The binder covers a largely helical surface of the phage gp6-like head-tail connector protein from Alcaligenaceae. At its centre, a helical stretch near the target's C-terminus mixes hydrophobic and polar side chains and runs into a proline-rich loop. The binder is a three-helix miniprotein of 82 residues. All structures and binding effects described here are computational estimates, which only experiments could confirm.

Target sequence: MISVVSYLAQEPLTVGEVKRYSRIDEDAEDGLIEQQIIPAARALAETRTGSIIRRGRFAEKITLGSALSVGAVTLVETVVVDGESVAFEAIEKGRRTVVLGQASAPKEAVVTFLAGVDISHYPGVRDWLLLTCGWMYRNRELMLTGSSAVNEMPRLYVDSLLVPLSLPPAF

Starting design: SDLFELLYYAMLEARADGDLPAFIRAATKKIEALEELLEEIDEDDDDDDDDDDDDEELRRAALLAIRGLAQAMEEFREEFAQ

In the starting model, binder helix 1 lays F4, Y8, L12, R15 and A16 along the target from L156 to P168. Binder L34 and L37 in helix 2 join L58 in helix 3 around target Y157, and helix 3 also reaches target Y21, D127 and R138. Each variant is made from, and compared with, the working design, meaning the best one so far. Mutations always refer to binder residues.

Variant 1 combines L12M, L37Y and A61Y and is expected to be a much weaker binder than the starting design. Beforehand, binder L12 rests on target S166, L37 rests on target Y157, and A61 in helix 3 just reaches target L131 and V158. The variant cannot be placed reliably on the target. A tyrosine may be too large for the alanine's space, but any of the three mutations could be responsible, and none is kept.

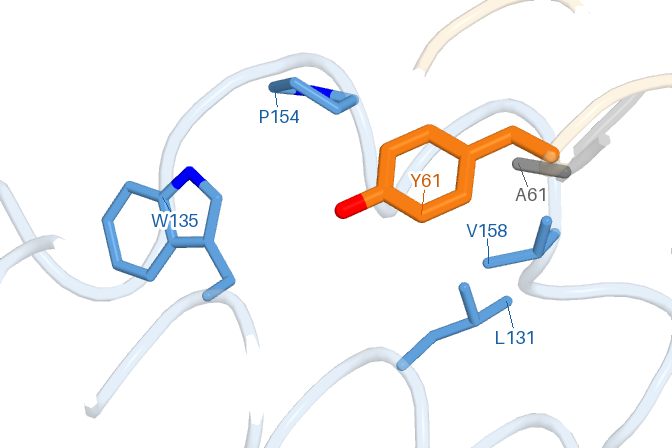
A61Y is shown with target L131, W135, P154 and V158, with the old side chain in gray, the new one in orange and target residues in blue. The close-ups each come from a single predicted structure, whose polar contacts are dashed; the text goes by what most predictions agree on, which may be fewer bonds.

Variant 2 carries Q71R alone, and a stronger binder is expected. The glutamine in helix 3 has no lasting contact with the target, whereas the arginine lies against target P123. Binder L64 also gains contact with target L131. The longer side chain probably helps by reaching the proline ring and extending the packed surface. This variant becomes the working design.

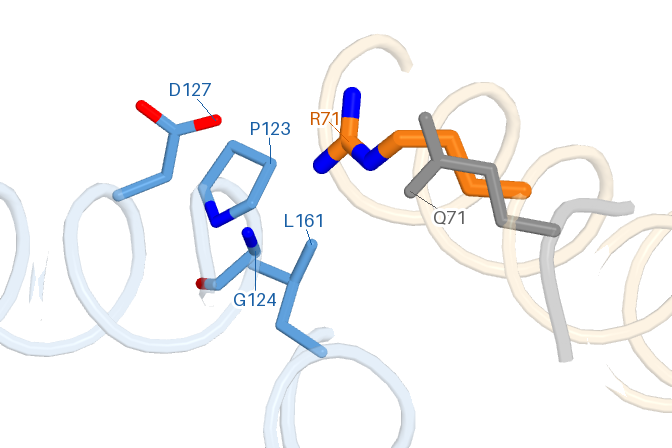
Q71R is shown with target P123, G124, D127 and L161.

With M11L, F23Y and R60K, variant 3 is expected to be a far weaker binder. Positions 11 and 23, in helices 1 and 2, only graze target V163 before and after. In helix 3, lysine keeps the packing of R60 against target Y21 but loses the hydrogen bond to its backbone. Binder Y9 also leaves target P169, and binder R15 loses its hydrogen bonds to the backbone of target V163 and S166. These losses plausibly explain the result, although they cannot be assigned to one mutation.

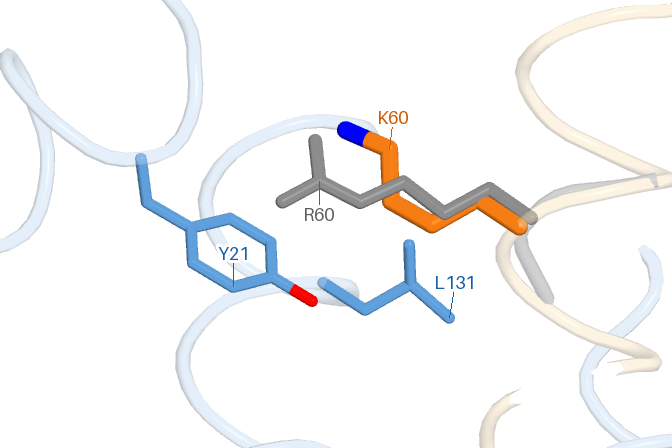
R60K appears beside target Y21 and L131.

Variant 4, L64K, is expected to bind about as well as the working design. This helix 3 leucine contacts target D127 and L131. Lysine stays against D127 and adds a salt bridge to it, but gives up L131, while binder E57 stops packing against target R138. The new charge pair seems to do no more than offset the lost packing, and L64 is retained.

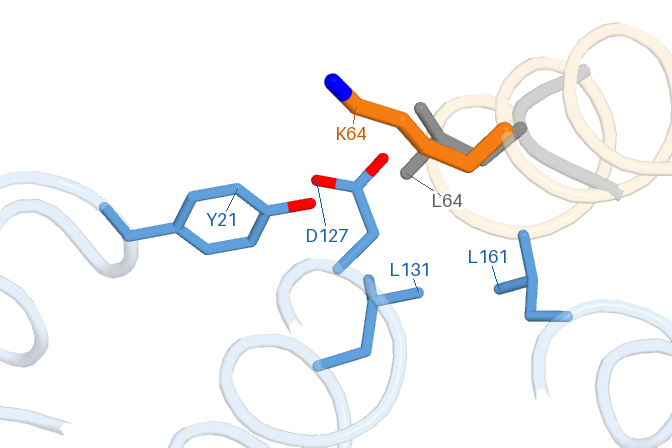
L64K is drawn among target Y21, D127, L131 and L161.

Variant 5 brings together L12V, R15H and A65T, and the result is expected to be a weaker binder. Valine at position 12 keeps target S166 and exchanges V163 for P168, while position 65 in helix 3 touches target V158 in both forms. Histidine at position 15 replaces a close approach of like charges with a hydrogen bond to target R95, but lacks the arginine's bonds to the backbone of target V163 and S166. Those bonds may be worth more than the relief of repulsion, though the other mutations could contribute.

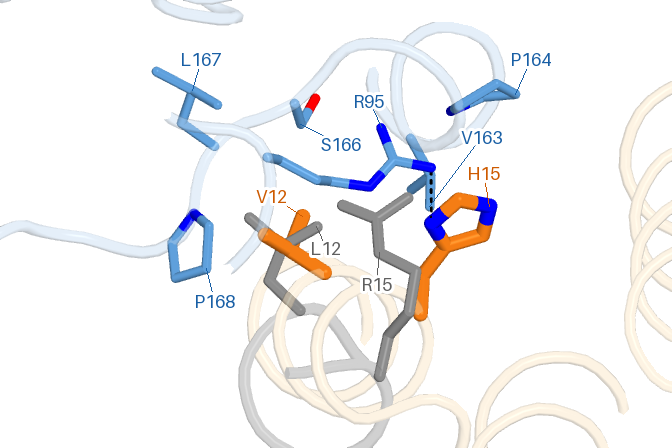
R15H and L12V are shown with target R95, V163, S166 and P168.

Y8S, R15Q and L58H make up variant 6, which is expected to be a much weaker binder. In the working design, Y8 spreads across target D159, S160, V163 and S166 and hydrogen bonds to S166. Binder R15 holds the target backbone, and L58 sits against target Y157. The variant has no dependable bound model. Shortening two helix 1 side chains while making a hydrophobic contact more polar probably removes too much at once.

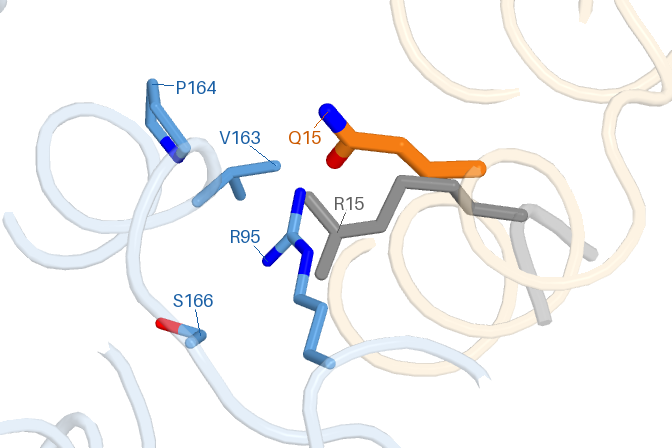
R15Q is shown near target R95, V163, P164 and S166.

For variant 7, with E5Q, R60K and E75I, the expectation is a far weaker binder. Binder E5 in helix 1 and E75 in helix 3 only brush target R48 and P164, respectively, whereas R60 hydrogen bonds to the backbone of target Y21. The new contacts are unknown because the variant's placement is uncertain. R60K also appears in variant 3, which casts suspicion on it, but neither variant tests it alone.

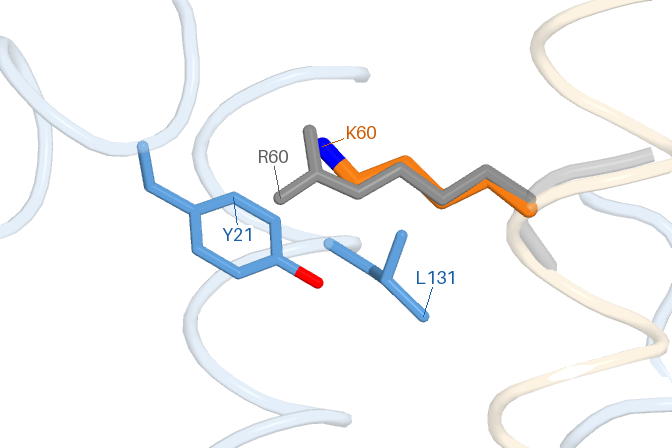
R60K is drawn with target Y21 and L131.

Variant 8 introduces A16I, L64I and R71V and is expected to be a much weaker binder. Originally, A16 lightly touches target P168, L64 contacts target D127 and L131, and R71 meets target P123. No trustworthy complex emerges for the variant. All three replacements branch at the beta carbon, which tends to suit helices less well, and valine is probably too short to preserve the arginine's contact.

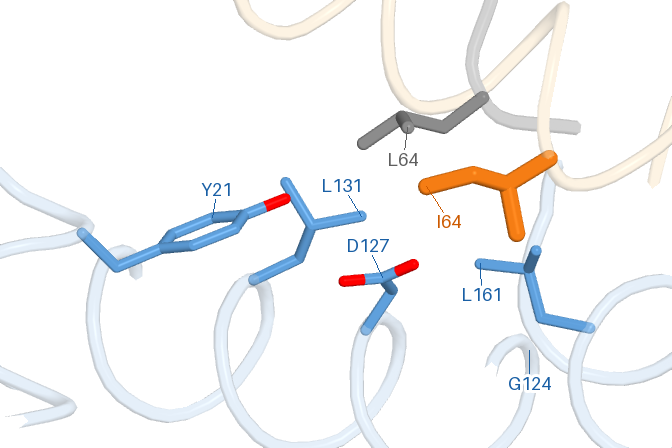
L64I is shown among target Y21, G124, D127, L131 and L161.

Together, L12H, R60H and E75K are expected to make variant 9 a far weaker binder. They replace the leucine lying on target V163 and S166, the arginine bonded to target Y21, and the glutamate at the edge of target P164. Histidine matches neither leucine's nonpolar surface nor arginine's reach, but without a reliable bound structure this explanation remains tentative.

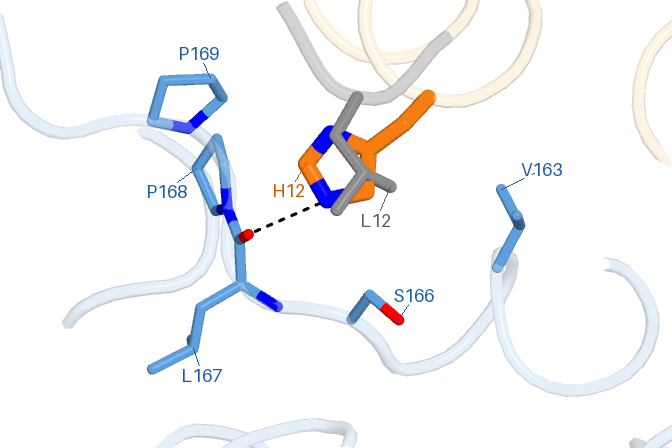
L12H appears with target V163, S166, L167, P168 and P169.

Variant 10 contains only L12G and is expected to be a much weaker binder. Glycine removes the side chain that covers target V163 and S166, and the model no longer settles on a clear binding mode. This isolates position 12 as important. Lost hydrophobic packing and a more flexible helix 1 are both plausible causes.

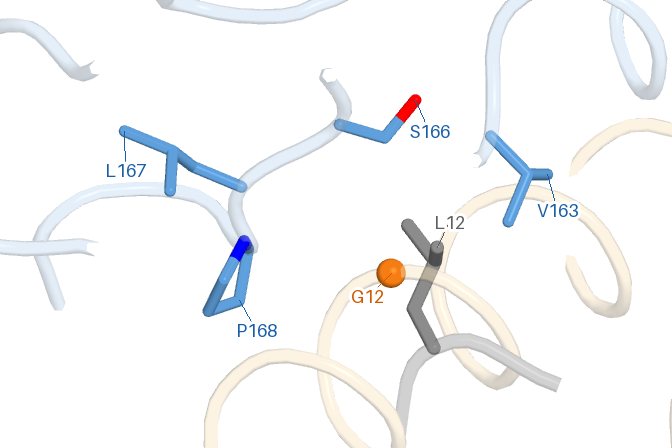
L12G is shown with target V163, S166, L167 and P168.

The single mutation L69M, in variant 11, is expected to give a far weaker binder. Both side chains contact target S160 from helix 3, and binder M11 now joins them there. However, binder R15 loses its packing against target V163 and its hydrogen bonds to the backbone of V163 and S166. The longer methionine may alter how helix 1 sits, so that a conservative change disrupts contacts on another helix.

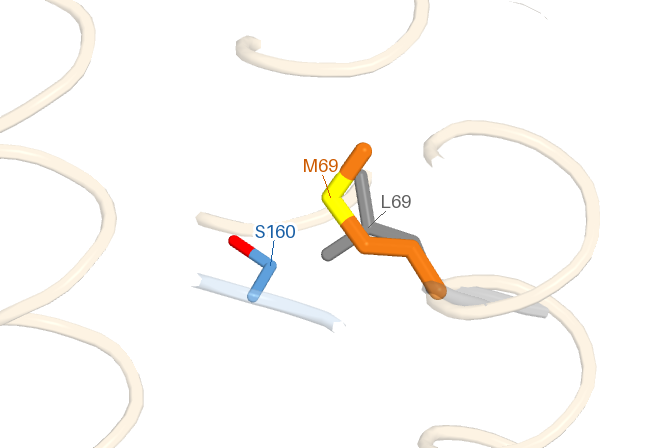
L69M is drawn beside target S160.

Variant 12, E75Y, is expected to be a much weaker binder. The glutamate makes only glancing contact with target P164, and the tyrosine variant cannot be positioned with confidence. So marginal a contact does not explain so large an effect. The working design still carries only Q71R.

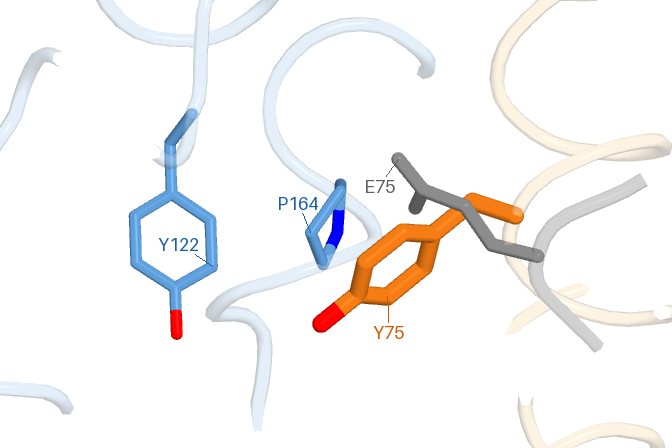
E75Y is shown with target Y122 and P164.

Variant 13 combines F4Y, K30N and E56R and is expected to be a stronger binder. Tyrosine at position 4 preserves the aromatic packing against target L156 and Y157. In helix 2, the shorter N30 only skims target S160, where lysine had packed, and binder Y8 also loses contact with that serine. In helix 3, E56 has no persistent partner, and its replacement R56 lies near target R23, a like charge. These contacts do not explain the gain, and no single mutation can be credited. All three join Q71R in the working design.

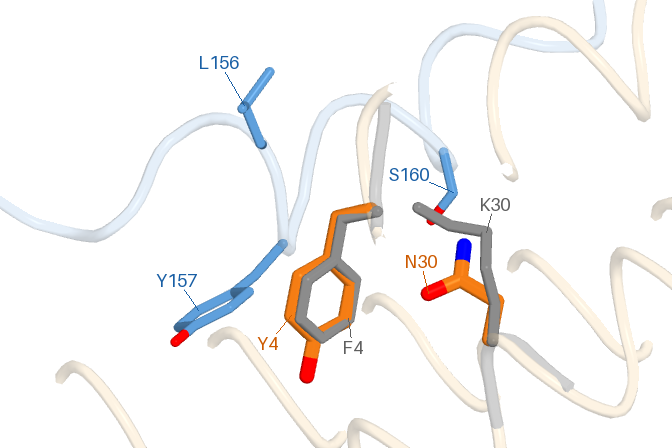
F4Y and K30N are shown with target L156, Y157 and S160.

With A16L alone, variant 14 is expected to be a much weaker binder than this new working design. Leucine keeps the alanine's contact with target P168 and adds target R95. Elsewhere, binder N30 gains a hydrogen bond to target S160, and L64 reaches target Y21. Yet binder R15 loses its packing on R95 and its bonds to the backbone of target V163 and S166. The larger side chain appears to displace its neighbour, at a cost the added contacts do not repay.

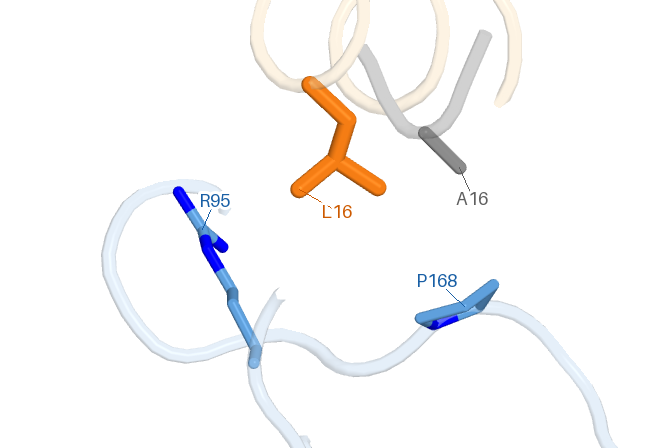
A16L is drawn with target R95 and P168.

R56W defines variant 15, for which a far weaker binder is expected. Tryptophan removes the like charge near target R23 but finds no stable contact of its own. Binder E57 gains a salt bridge to target R138, while A65 loses contact with target V158. These mixed changes do not readily account for the size of the effect, but they show that removing an apparent repulsion need not help.

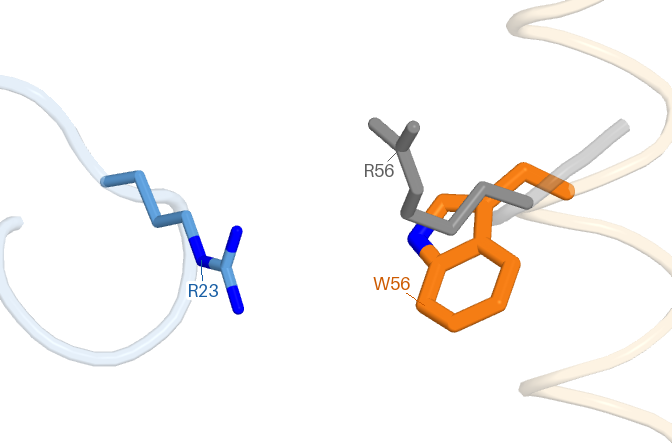
R56W is shown with target R23.

Variant 16, carrying E5H, A61V and L69V, is expected to be a much weaker binder. In the working design, E5 has no regular target contact, A61 fits against target L131, and L69 rests on target S160. The variant's bound arrangement is too uncertain to interpret. As in variants 1 and 11, enlarging position 61 or reshaping position 69 may disturb the fit of helix 3, although the effects are not separated here.

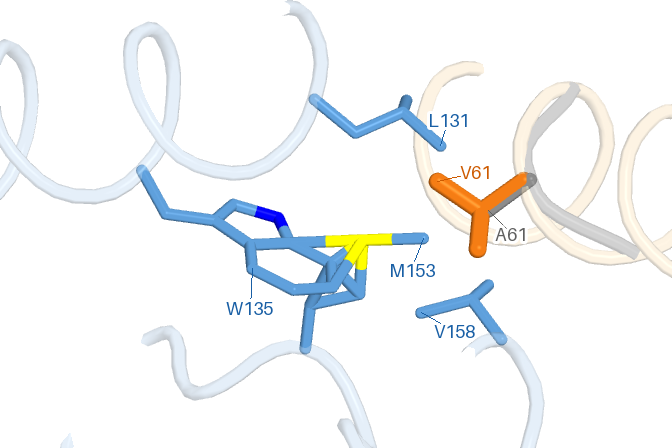
A61V, overlaid on the earlier design's pose, is shown with target L131, W135, M153 and V158.

In variant 17, L34A, L37I and E79R are expected to produce a far weaker binder. Isoleucine at position 37 maintains contact with target Y157, but alanine at position 34 scarcely reaches it. In helix 3, R79 puts a positive charge near target R95, which the glutamate had lightly touched, and binder R71 loses target P123. Thinner packing around the tyrosine and charge repulsion could both contribute. These mutations are not kept.

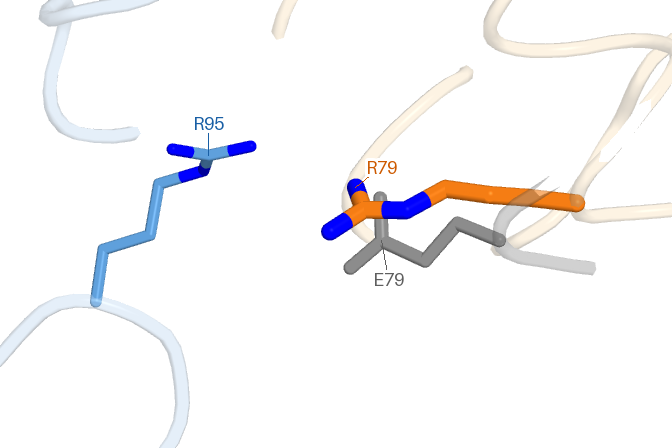
E79R is drawn near target R95.

The best design overall is variant 13, which differs from the start by F4Y, K30N, E56R and Q71R. It is expected to be a much stronger binder than the starting design, and its interface is modelled with confidence.

Final design: SDLYELLYYAMLEARADGDLPAFIRAATKNIEALEELLEEIDEDDDDDDDDDDDDRELRRAALLAIRGLARAMEEFREEFAQ

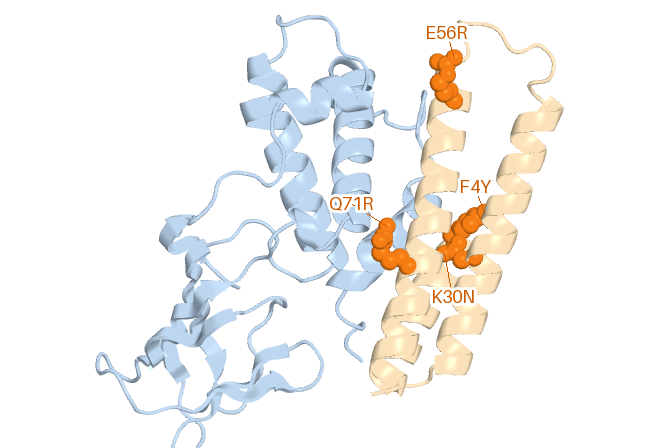
The whole final complex is shown with the target in pale blue, the binder in pale orange and the side chains that differ from the start as orange spheres.

For this target, the predictions favor a binder whose first helix follows the C-terminal helical stretch into the proline-rich loop. An aromatic residue at position 4 covers target L156 and Y157, Y8 hydrogen bonds to target S166, and L12 supplies hydrophobic packing over target V163, S166 and P169. Arginine at position 15 appears especially valuable, since every variant seen to lose its bonds to the target backbone is predicted to bind more weakly. A small alanine at position 16 seems to leave it room.

On the other helices, the predictions favor leucines at positions 34, 37 and 58 around target Y157, arginine at 60 against target Y21, and alanines at 61 and 65, though these preferences rest on combined mutations. Single mutations support arginine at 71 reaching target P123, leucine over methionine at 69, and either leucine or lysine at 64. They argue against glycine at 12, leucine at 16, tryptophan at 56 and tyrosine at 75. Above all, the predictions disfavor adding contacts or relieving a charge clash at the expense of the hydrogen bonds to the target's backbone.